Side-chain swaps in a nanobody against a DNA-binding protein

The surface covered by this nanobody was a mostly helical patch on its target, a small DNA-binding protein (the sequence may represent just one domain). Nonpolar proline, valine, leucine and alanine side chains made up one part of the patch, with a group of acidic residues alongside. Every structure, contact and binding outcome described here was computed, and none was measured.

Target sequence: MSSKSNWPGHTPLPKGLAAPARRALAHEGIETLEQLAEFGEVELTKLHGMGPVALAQLEDAMEESGISYGTG

Starting nanobody (VHH): EVQLVESGGGLVQPGGSLRLSCAASGSTIIIYLSAWYRQAPGKGRELVAGITRGGRTKYADSVKGRFTISRDNAKNTLYLQMNSLRPEDTAVYYCAFAGALEPGAPLRDYWGQGTLVTVSS

Predicted starting complex, target first:
């Protein structure tokens, strides 16, 4: 397989994400939207600290970046 | 000031149904995401269902196929239809919004006071 171009697959989490949500994602080792997508939407909904604003910010960021949760 | 008021909770037998409602009063808010959370005794608050401004819905695995979140934009009211209720659904249910008082204002969490749902055999 020929090598592919190095694409930046590291879209940062949205700025201004509420602190409880930032801490919850950091505890899981999630620093990018790509990592969030691999983690999964179902697993995200189980995290403590995911309040309505955090969910709205993440939803908007995922849509804007064209990134979807893997298993949907 | 924005105040969220839940209603529709109560005691119900397993297999029964309830419909929760949540109305916002006071200042008008622009709602970006609406959600129901629940908290059982001794547990943390968990997301049950959410609906985005664009209408995309999210559900906890434990309630998929049994619960339906919906909203009436004209009445600014959020609903949760709960069917096939189980004892493990027993919790205080909270409505919550991500909202802003005006365009461009910071988003804030708005939470109701909660309504108790008890599912008892």
């Amino acid at each position: 397989m020929s090598s592919k171009s190095n694409w930046p697959g590291h879209t940062p989490l949205p700025k201004g994400l509420a602190a409880p949500a930032r801490r919850a994602l950091a505890h899981e080792g999630i620093e990018t939207l790509e990592q969030l997508a691999e983690f999964g939407e179902v697993e995200l909904t189980k995290l403590h600290g995911m309040g309505p604003v955090a969910l709205a910010q993440l939803e908007d960021a995922m849509e804007e970046s064209g990134i979807s949760y893997g298993t949907g | 000031e924005v105040q969220l008021v839940e209603s529709g909770g109560g005691l119900v037998q397993p297999g029964g149904s309830l419909r929760l409602s949540c109305a916002a009063s006071g200042s008008t808010i622009i709602i970006y995401l609406s959600a129901w959370y629940r908290q059982a005794p001794g547990k943390g608050r968990e997301l049950v269902a959410g609906i985005t401004r664009g209408g995309r819905t999210k559900y906890a695995d434990s309630v998929k196929g049994r619960f339906t979140i919906s909203r009436d934009n004209a009445k600014n009211t959020l609903y949760l239809q709960m069917n096939s209720l189980r004892p493990e659904d027993t919790a205080v249910y909270y409505c919550a919004f991500a909202g802003a008082l005006e365009p461009g204002a910071p988003l804030r969490d708005y939470w109701g006071q909660g309504t108790l749902v008890t599912v008892s055999s």

Residues are numbered sequentially along each chain, without an antibody numbering scheme. In the starting model, the nanobody's CDR3 lay against target Pro52 and Val53, and its framework residues Tyr37 and Trp111 also met that proline. Leu33 in CDR1 touched target Pro52, Leu55 and Ala56, while CDR2 faced the target's acidic Glu41 and Glu59. A script chose the swaps, and each candidate was built on and compared with the working design, meaning the best one up to that point.

1. Thr52Tyr, in CDR2, was expected to enhance affinity greatly. The threonine had touched only target Glu59, whereas the tyrosine lay across Leu55, Ala56 and Glu59 on the target helix. A broad ring can cover nonpolar surface beyond the reach of a short side chain, which probably accounted for the gain. Elsewhere, binder Arg53 formed a salt bridge with target Asp60, and binder Lys58 met target Val42. In exchange, binder Leu33 lost contact with target Ala56, binder Leu47 left target Leu55, and binder Tyr37 lost its hydrogen bond to the backbone of target Met50. Tyr52 was carried forward.

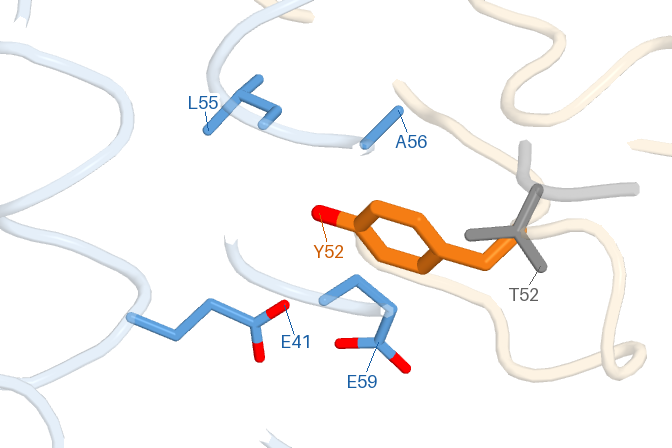
Thr52Tyr is shown with the old side chain in gray, the new one in orange, and target Glu41, Leu55, Ala56 and Glu59 in blue. Throughout, dashed lines are the polar contacts of just the one model drawn; the text follows the consensus of the predictions, so the two can differ.

2. For Leu33Glu, in CDR1, the predicted effect was strongly negative. The leucine had rested against target Pro52 and Leu55, and with glutamate the nanobody could not be placed reliably, so there were no new contacts to interpret. The likely problem was a charge pressed against nonpolar side chains, which offer nothing to replace the water that a carboxylate sheds on burial. Leu33 stayed.

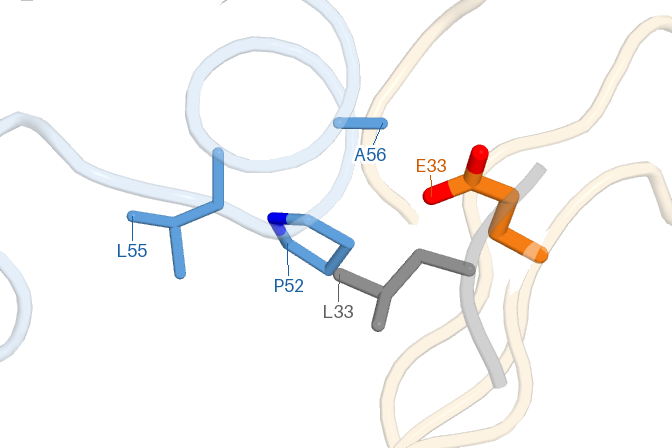
Leu33Glu is shown beside target Pro52, Leu55 and Ala56.

3. Arg108Asn, in CDR3, left predicted affinity about where it was. Arginine and asparagine each only grazed target Val53, which suggested that neither the length nor the charge of this side chain contributed much. The swap was not kept.

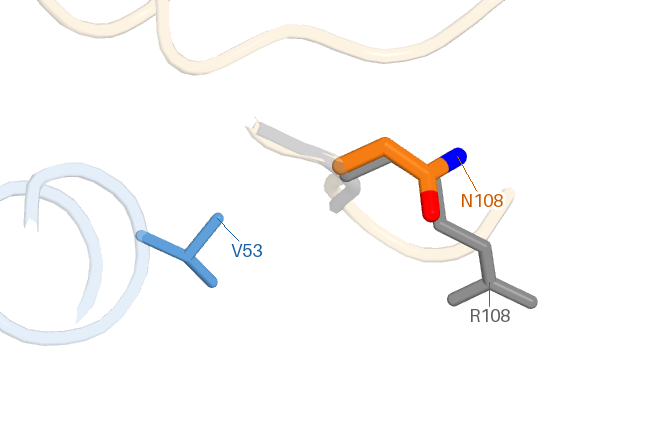
Arg108Asn is shown near target Val53.

4. The predicted effect of Asp109Glu, also in CDR3, was positive. Both acids sat against target Pro52 and Val53, and the one new contact arose elsewhere, a hydrogen bond from binder Tyr52 to target Glu41. The extra methylene may have fitted the nonpolar pair more comfortably, but the contacts did not establish a cause. Glu109 joined Tyr52 in the working design.

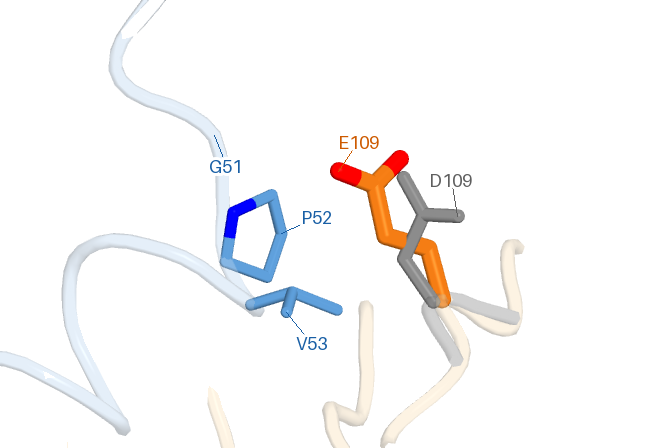
Asp109Glu is shown with target Gly51, Pro52 and Val53.

5. Tyr52Thr, which restored the original CDR2 residue, was expected to reduce affinity sharply. Threonine still touched target Glu59 but gave up the packing against Leu55 and Ala56 and the hydrogen bond to Glu41. Binder Arg53 also lost its salt bridge to target Asp60, while binder Lys58 left target Val42 and formed salt bridges with Glu41 and Glu59. Those new charge pairs evidently could not make up for the ring and the contacts that came with it. The working design kept Tyr52.

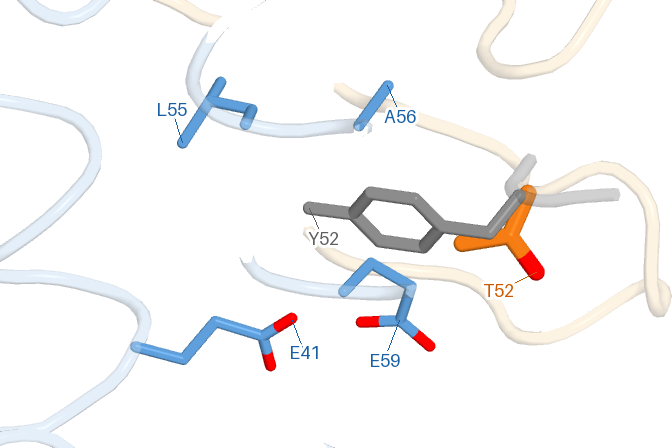
Tyr52Thr is shown among target Glu41, Leu55, Ala56 and Glu59.

6. Arg56Lys, in CDR2, had a large negative predicted effect. Like arginine, lysine formed salt bridges with target Glu41 and Glu59, and it also leaned on Glu59, so positive charge alone was apparently insufficient. Nearby, binder Tyr52 lost its hydrogen bond to target Glu41 and its contact with Leu55, and binder Arg53 parted from target Asp60. In the framework, Tyr37 regained target Gly51 and the hydrogen bond to the Met50 backbone, and Leu47 regained target Leu55. Arginine's flat guanidinium group donates hydrogen bonds in several directions, and it may have held CDR2 in an arrangement that lysine could not. Arg56 was retained.

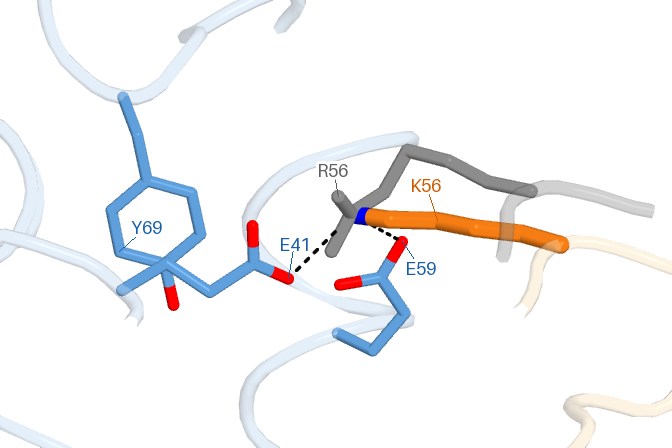
Arg56Lys is shown with target Glu41, Glu59 and Tyr69.

7. With Arg56His, affinity was expected to fall steeply. Histidine touched target Glu41 and hydrogen-bonded to it, but the arginine's salt bridges were gone. Binder Tyr52 again lost its links to target Glu41 and Leu55, as did binder Arg53 to target Asp60, although binder Lys58 picked up a salt bridge to target Glu41 and a contact with Thr45. Being shorter and mostly uncharged at neutral pH, histidine was probably unable to span the acidic pair. The candidate was dropped.

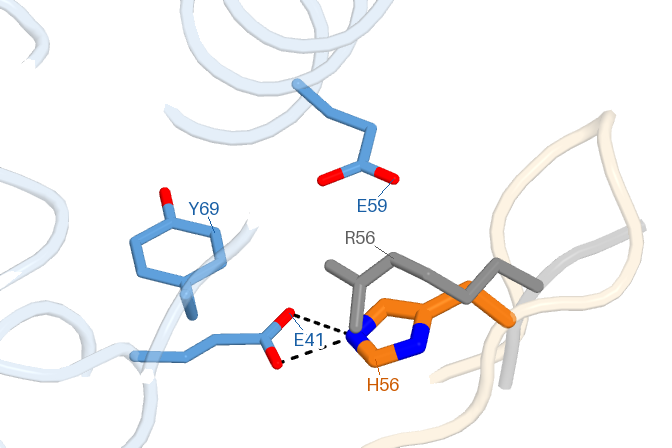
Arg56His is shown beside target Glu41, Glu59 and Tyr69.

8. Arg56Asn gave a strongly negative predicted effect. A hydrogen bond to target Glu59 replaced the salt bridges to Glu41 and Glu59. Target Glu41 gained a salt bridge from binder Lys58 and lost its hydrogen bond from binder Tyr52. A small neutral amide seemed to supply neither the reach nor the charge of arginine, and the working design was unchanged.

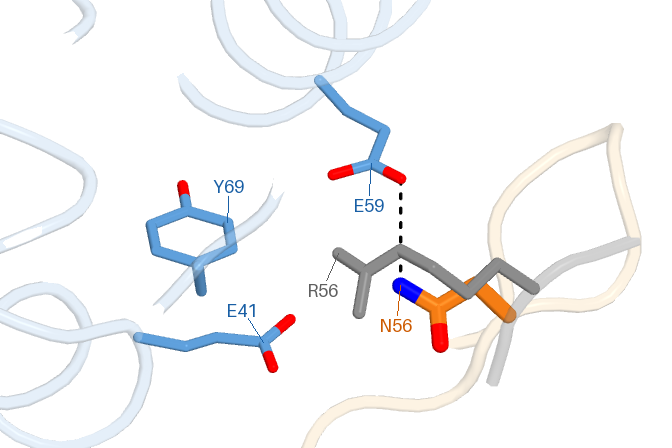
Arg56Asn is shown near target Glu41, Glu59 and Tyr69.

9. Ala96Ser, at the base of CDR3, was predicted to be roughly neutral. In the working design the alanine made only glancing contact with target Pro52, and serine did the same. The added hydroxyl appeared to find neither a partner nor an obstacle on the target. Ala96 remained.

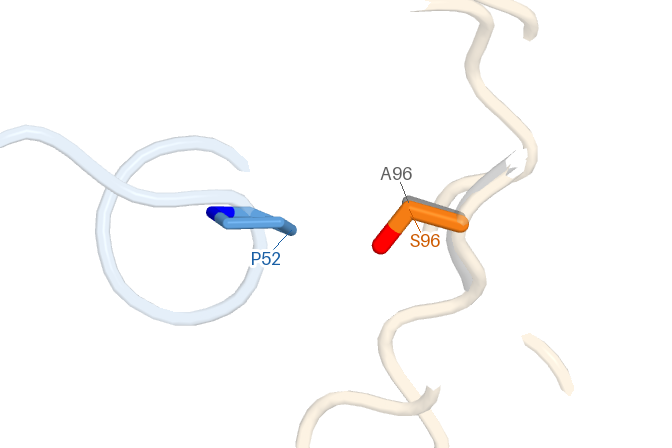
Ala96Ser is shown next to target Pro52.

10. Tyr32Asn, in CDR1, made no appreciable difference to predicted affinity. The tyrosine had rested on target Asp60, and asparagine hydrogen-bonded to that residue instead, while binder Tyr52 lost contact with target Leu55. One kind of contact may have compensated for another, or position 32 may simply have contributed little. The working design kept Tyr32.

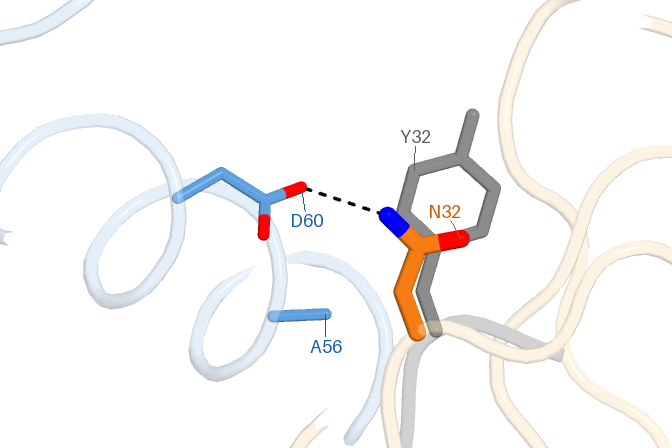
Tyr32Asn is shown with target Ala56 and Asp60.

11. Lys58His, in CDR2, was expected to enhance affinity. In the working design, the lysine had lain against target Glu41 and Val42 without forming a salt bridge. Histidine preserved those contacts, added a hydrogen bond to Glu41 and reached target Thr45. A compact polar ring plausibly suited this partly acidic, partly nonpolar spot better than a flexible chain whose charge had no direct partner on the target. His58 was carried forward along with Tyr52 and Glu109.

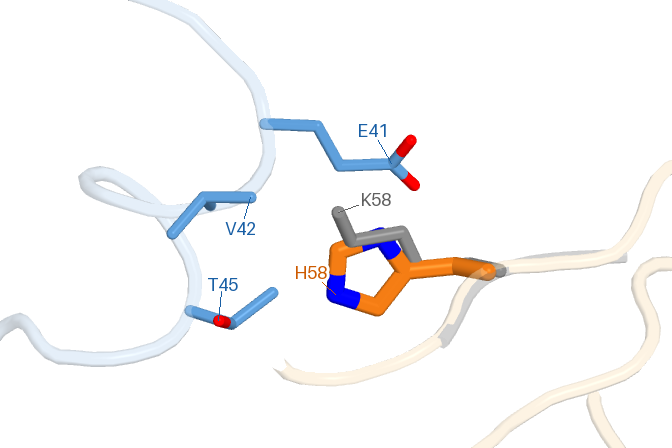
Lys58His is shown beside target Glu41, Val42 and Thr45.

12. The predicted effect of Arg108Glu, a charge reversal in CDR3, was negligible. Glutamate brushed target Val53 as lightly as arginine had. With positive, neutral and negative side chains all faring alike, this position looked peripheral to the interface. Arg108 stayed.

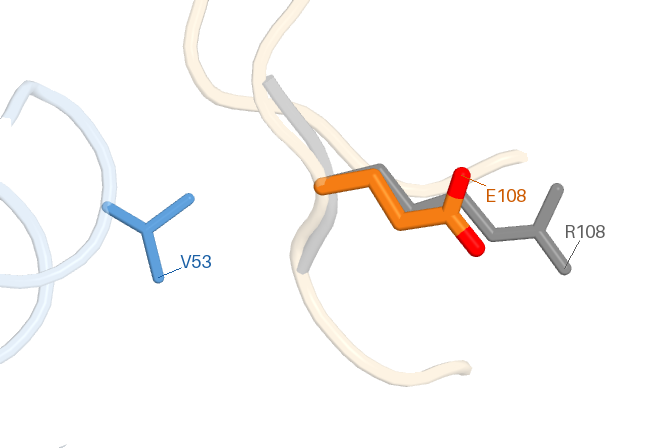
Arg108Glu is shown near target Val53.

13. Tyr52Phe, which removed the hydroxyl from the CDR2 ring, was expected to leave affinity essentially unchanged. Phenylalanine covered target Leu55, Ala56 and Glu59 as tyrosine had, but could not hydrogen-bond to Glu41. The comparison separated the two parts of tyrosine and implied that the ring's packing provided most of the benefit, with the hydrogen bond dispensable at least when His58 was present. Tyr52 was retained.

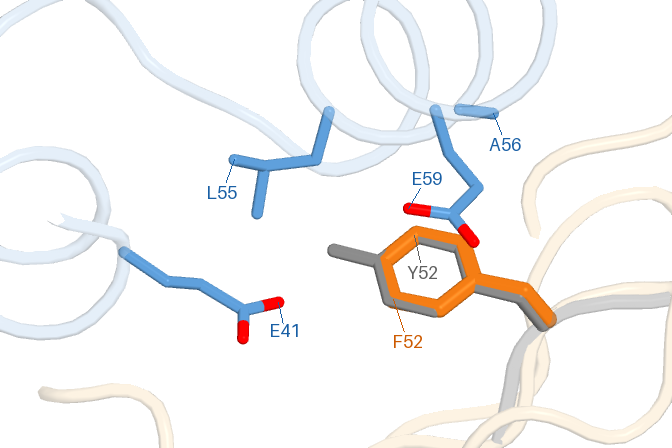
Tyr52Phe is shown among target Glu41, Leu55, Ala56 and Glu59.

14. Tyr59Arg, in CDR2, had little predicted effect in either direction. The tyrosine had only skimmed target Val42, and arginine made no consistent contact with the target. An extra positive charge seemed to bring nothing when it had no acid to pair with, even in a loop facing an acidic surface. The swap was not adopted.

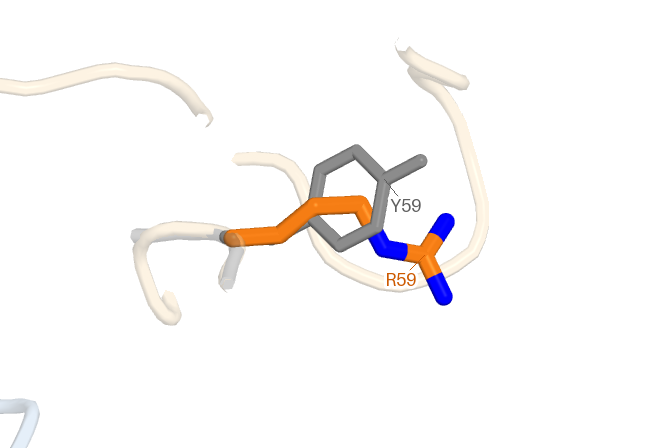
Tyr59Arg is shown with no target residue close enough to be drawn.

15. Tyr52Asp was expected to reduce affinity greatly. The tyrosine had covered target Leu55, Ala56 and Glu59 and hydrogen-bonded to Glu41, whereas the aspartate candidate yielded no trustworthy model of the complex. Loss of the ring was the likeliest cause, perhaps compounded by repulsion from the target's glutamates. The working design stood.

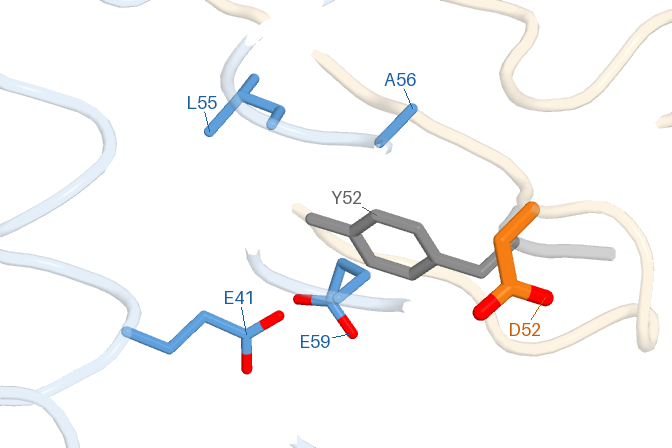
Tyr52Asp is shown with target Glu41, Leu55, Ala56 and Glu59.

16. For Tyr52Asn, the predicted effect was large and negative. The ring's contacts along the target helix gave way to a complex too uncertain to interpret. Since asparagine is neutral, charge repulsion could not be the common explanation at this position. Threonine, aspartate and asparagine are all small and polar, and their contrast with phenylalanine pointed to a need for a large nonpolar face. Tyr52 stayed in place.

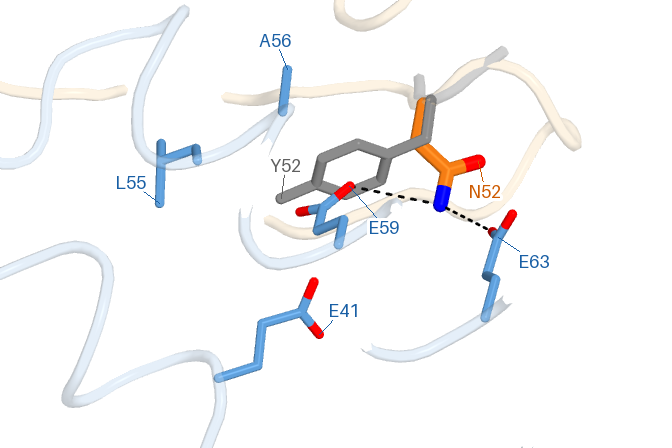
Tyr52Asn is shown among target Glu41, Leu55, Ala56, Glu59 and Glu63.

17. Arg56Phe was expected to reduce affinity by a wide margin. In the working design, the arginine formed salt bridges with target Glu41 and Glu59 and now also touched Tyr69. Phenylalanine packed against the same residues without pairing with the acids, and binder Tyr52 lost its hydrogen bond to target Glu41. That bond disappeared with every replacement of Arg56, but Tyr52Phe suggested that its loss alone cost little. More probably, filling the space was no substitute for arginine's combination of charge, reach and hydrogen-bonding geometry. Arg56 was kept.

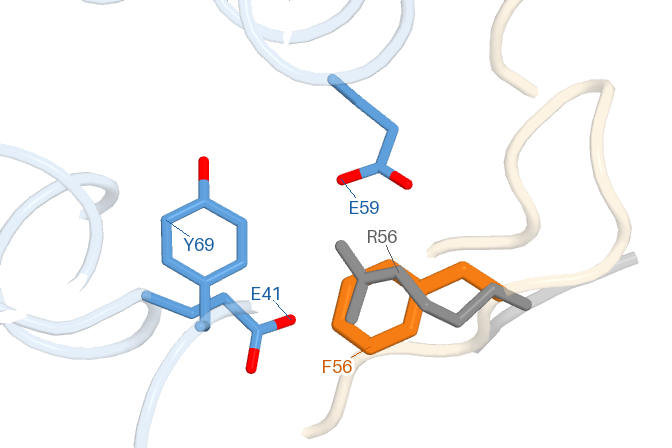
Arg56Phe is shown beside target Glu41, Glu59 and Tyr69.

The best design overall was candidate 11, which carried Thr52Tyr, Asp109Glu and Lys58His. Its predicted affinity was much better than that of the starting nanobody, and its interface was modelled with confidence.

Final sequence: EVQLVESGGGLVQPGGSLRLSCAASGSTIIIYLSAWYRQAPGKGRELVAGIYRGGRTHYADSVKGRFTISRDNAKNTLYLQMNSLRPEDTAVYYCAFAGALEPGAPLREYWGQGTLVTVSS

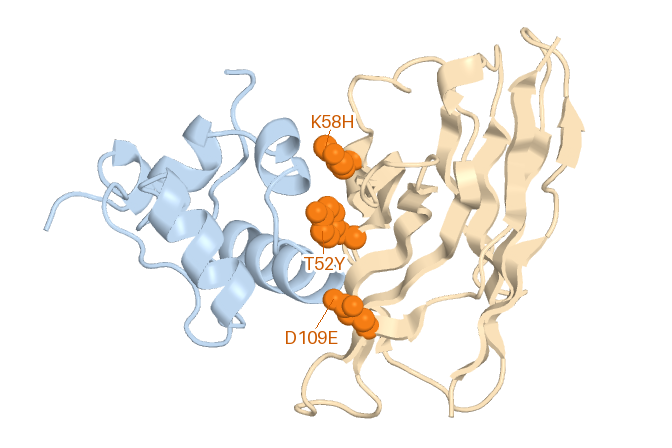
The whole final complex is shown with the target in pale blue, the binder in pale orange, and the side chains that differ from the start as orange spheres.

Against this target, the predictions favored a binder with a closely fitted CDR2. They called for an aromatic ring at position 52, either tyrosine or phenylalanine, lying over target Leu55, Ala56 and Glu59. At position 56 they favored arginine bridging target Glu41 and Glu59, and even lysine was a poor substitute. At position 58 they preferred histidine to lysine, against target Glu41, Val42 and Thr45.

On the nonpolar part of the patch, the predictions favored keeping binder Leu33 against target Pro52 and Leu55, and preferred glutamate to aspartate at binder position 109, beside target Pro52 and Val53. Binder Tyr37, Ala98, Leu107 and Trp111 also lined that area, and binder Arg53 paired with target Asp60, but none of these was swapped, so their importance remained untested. Binder positions 32, 59, 96 and 108 were indifferent to the swaps tried. The changes to avoid, according to the predictions, were a small polar residue at position 52, an acid at position 33, and any of the tested replacements for Arg56.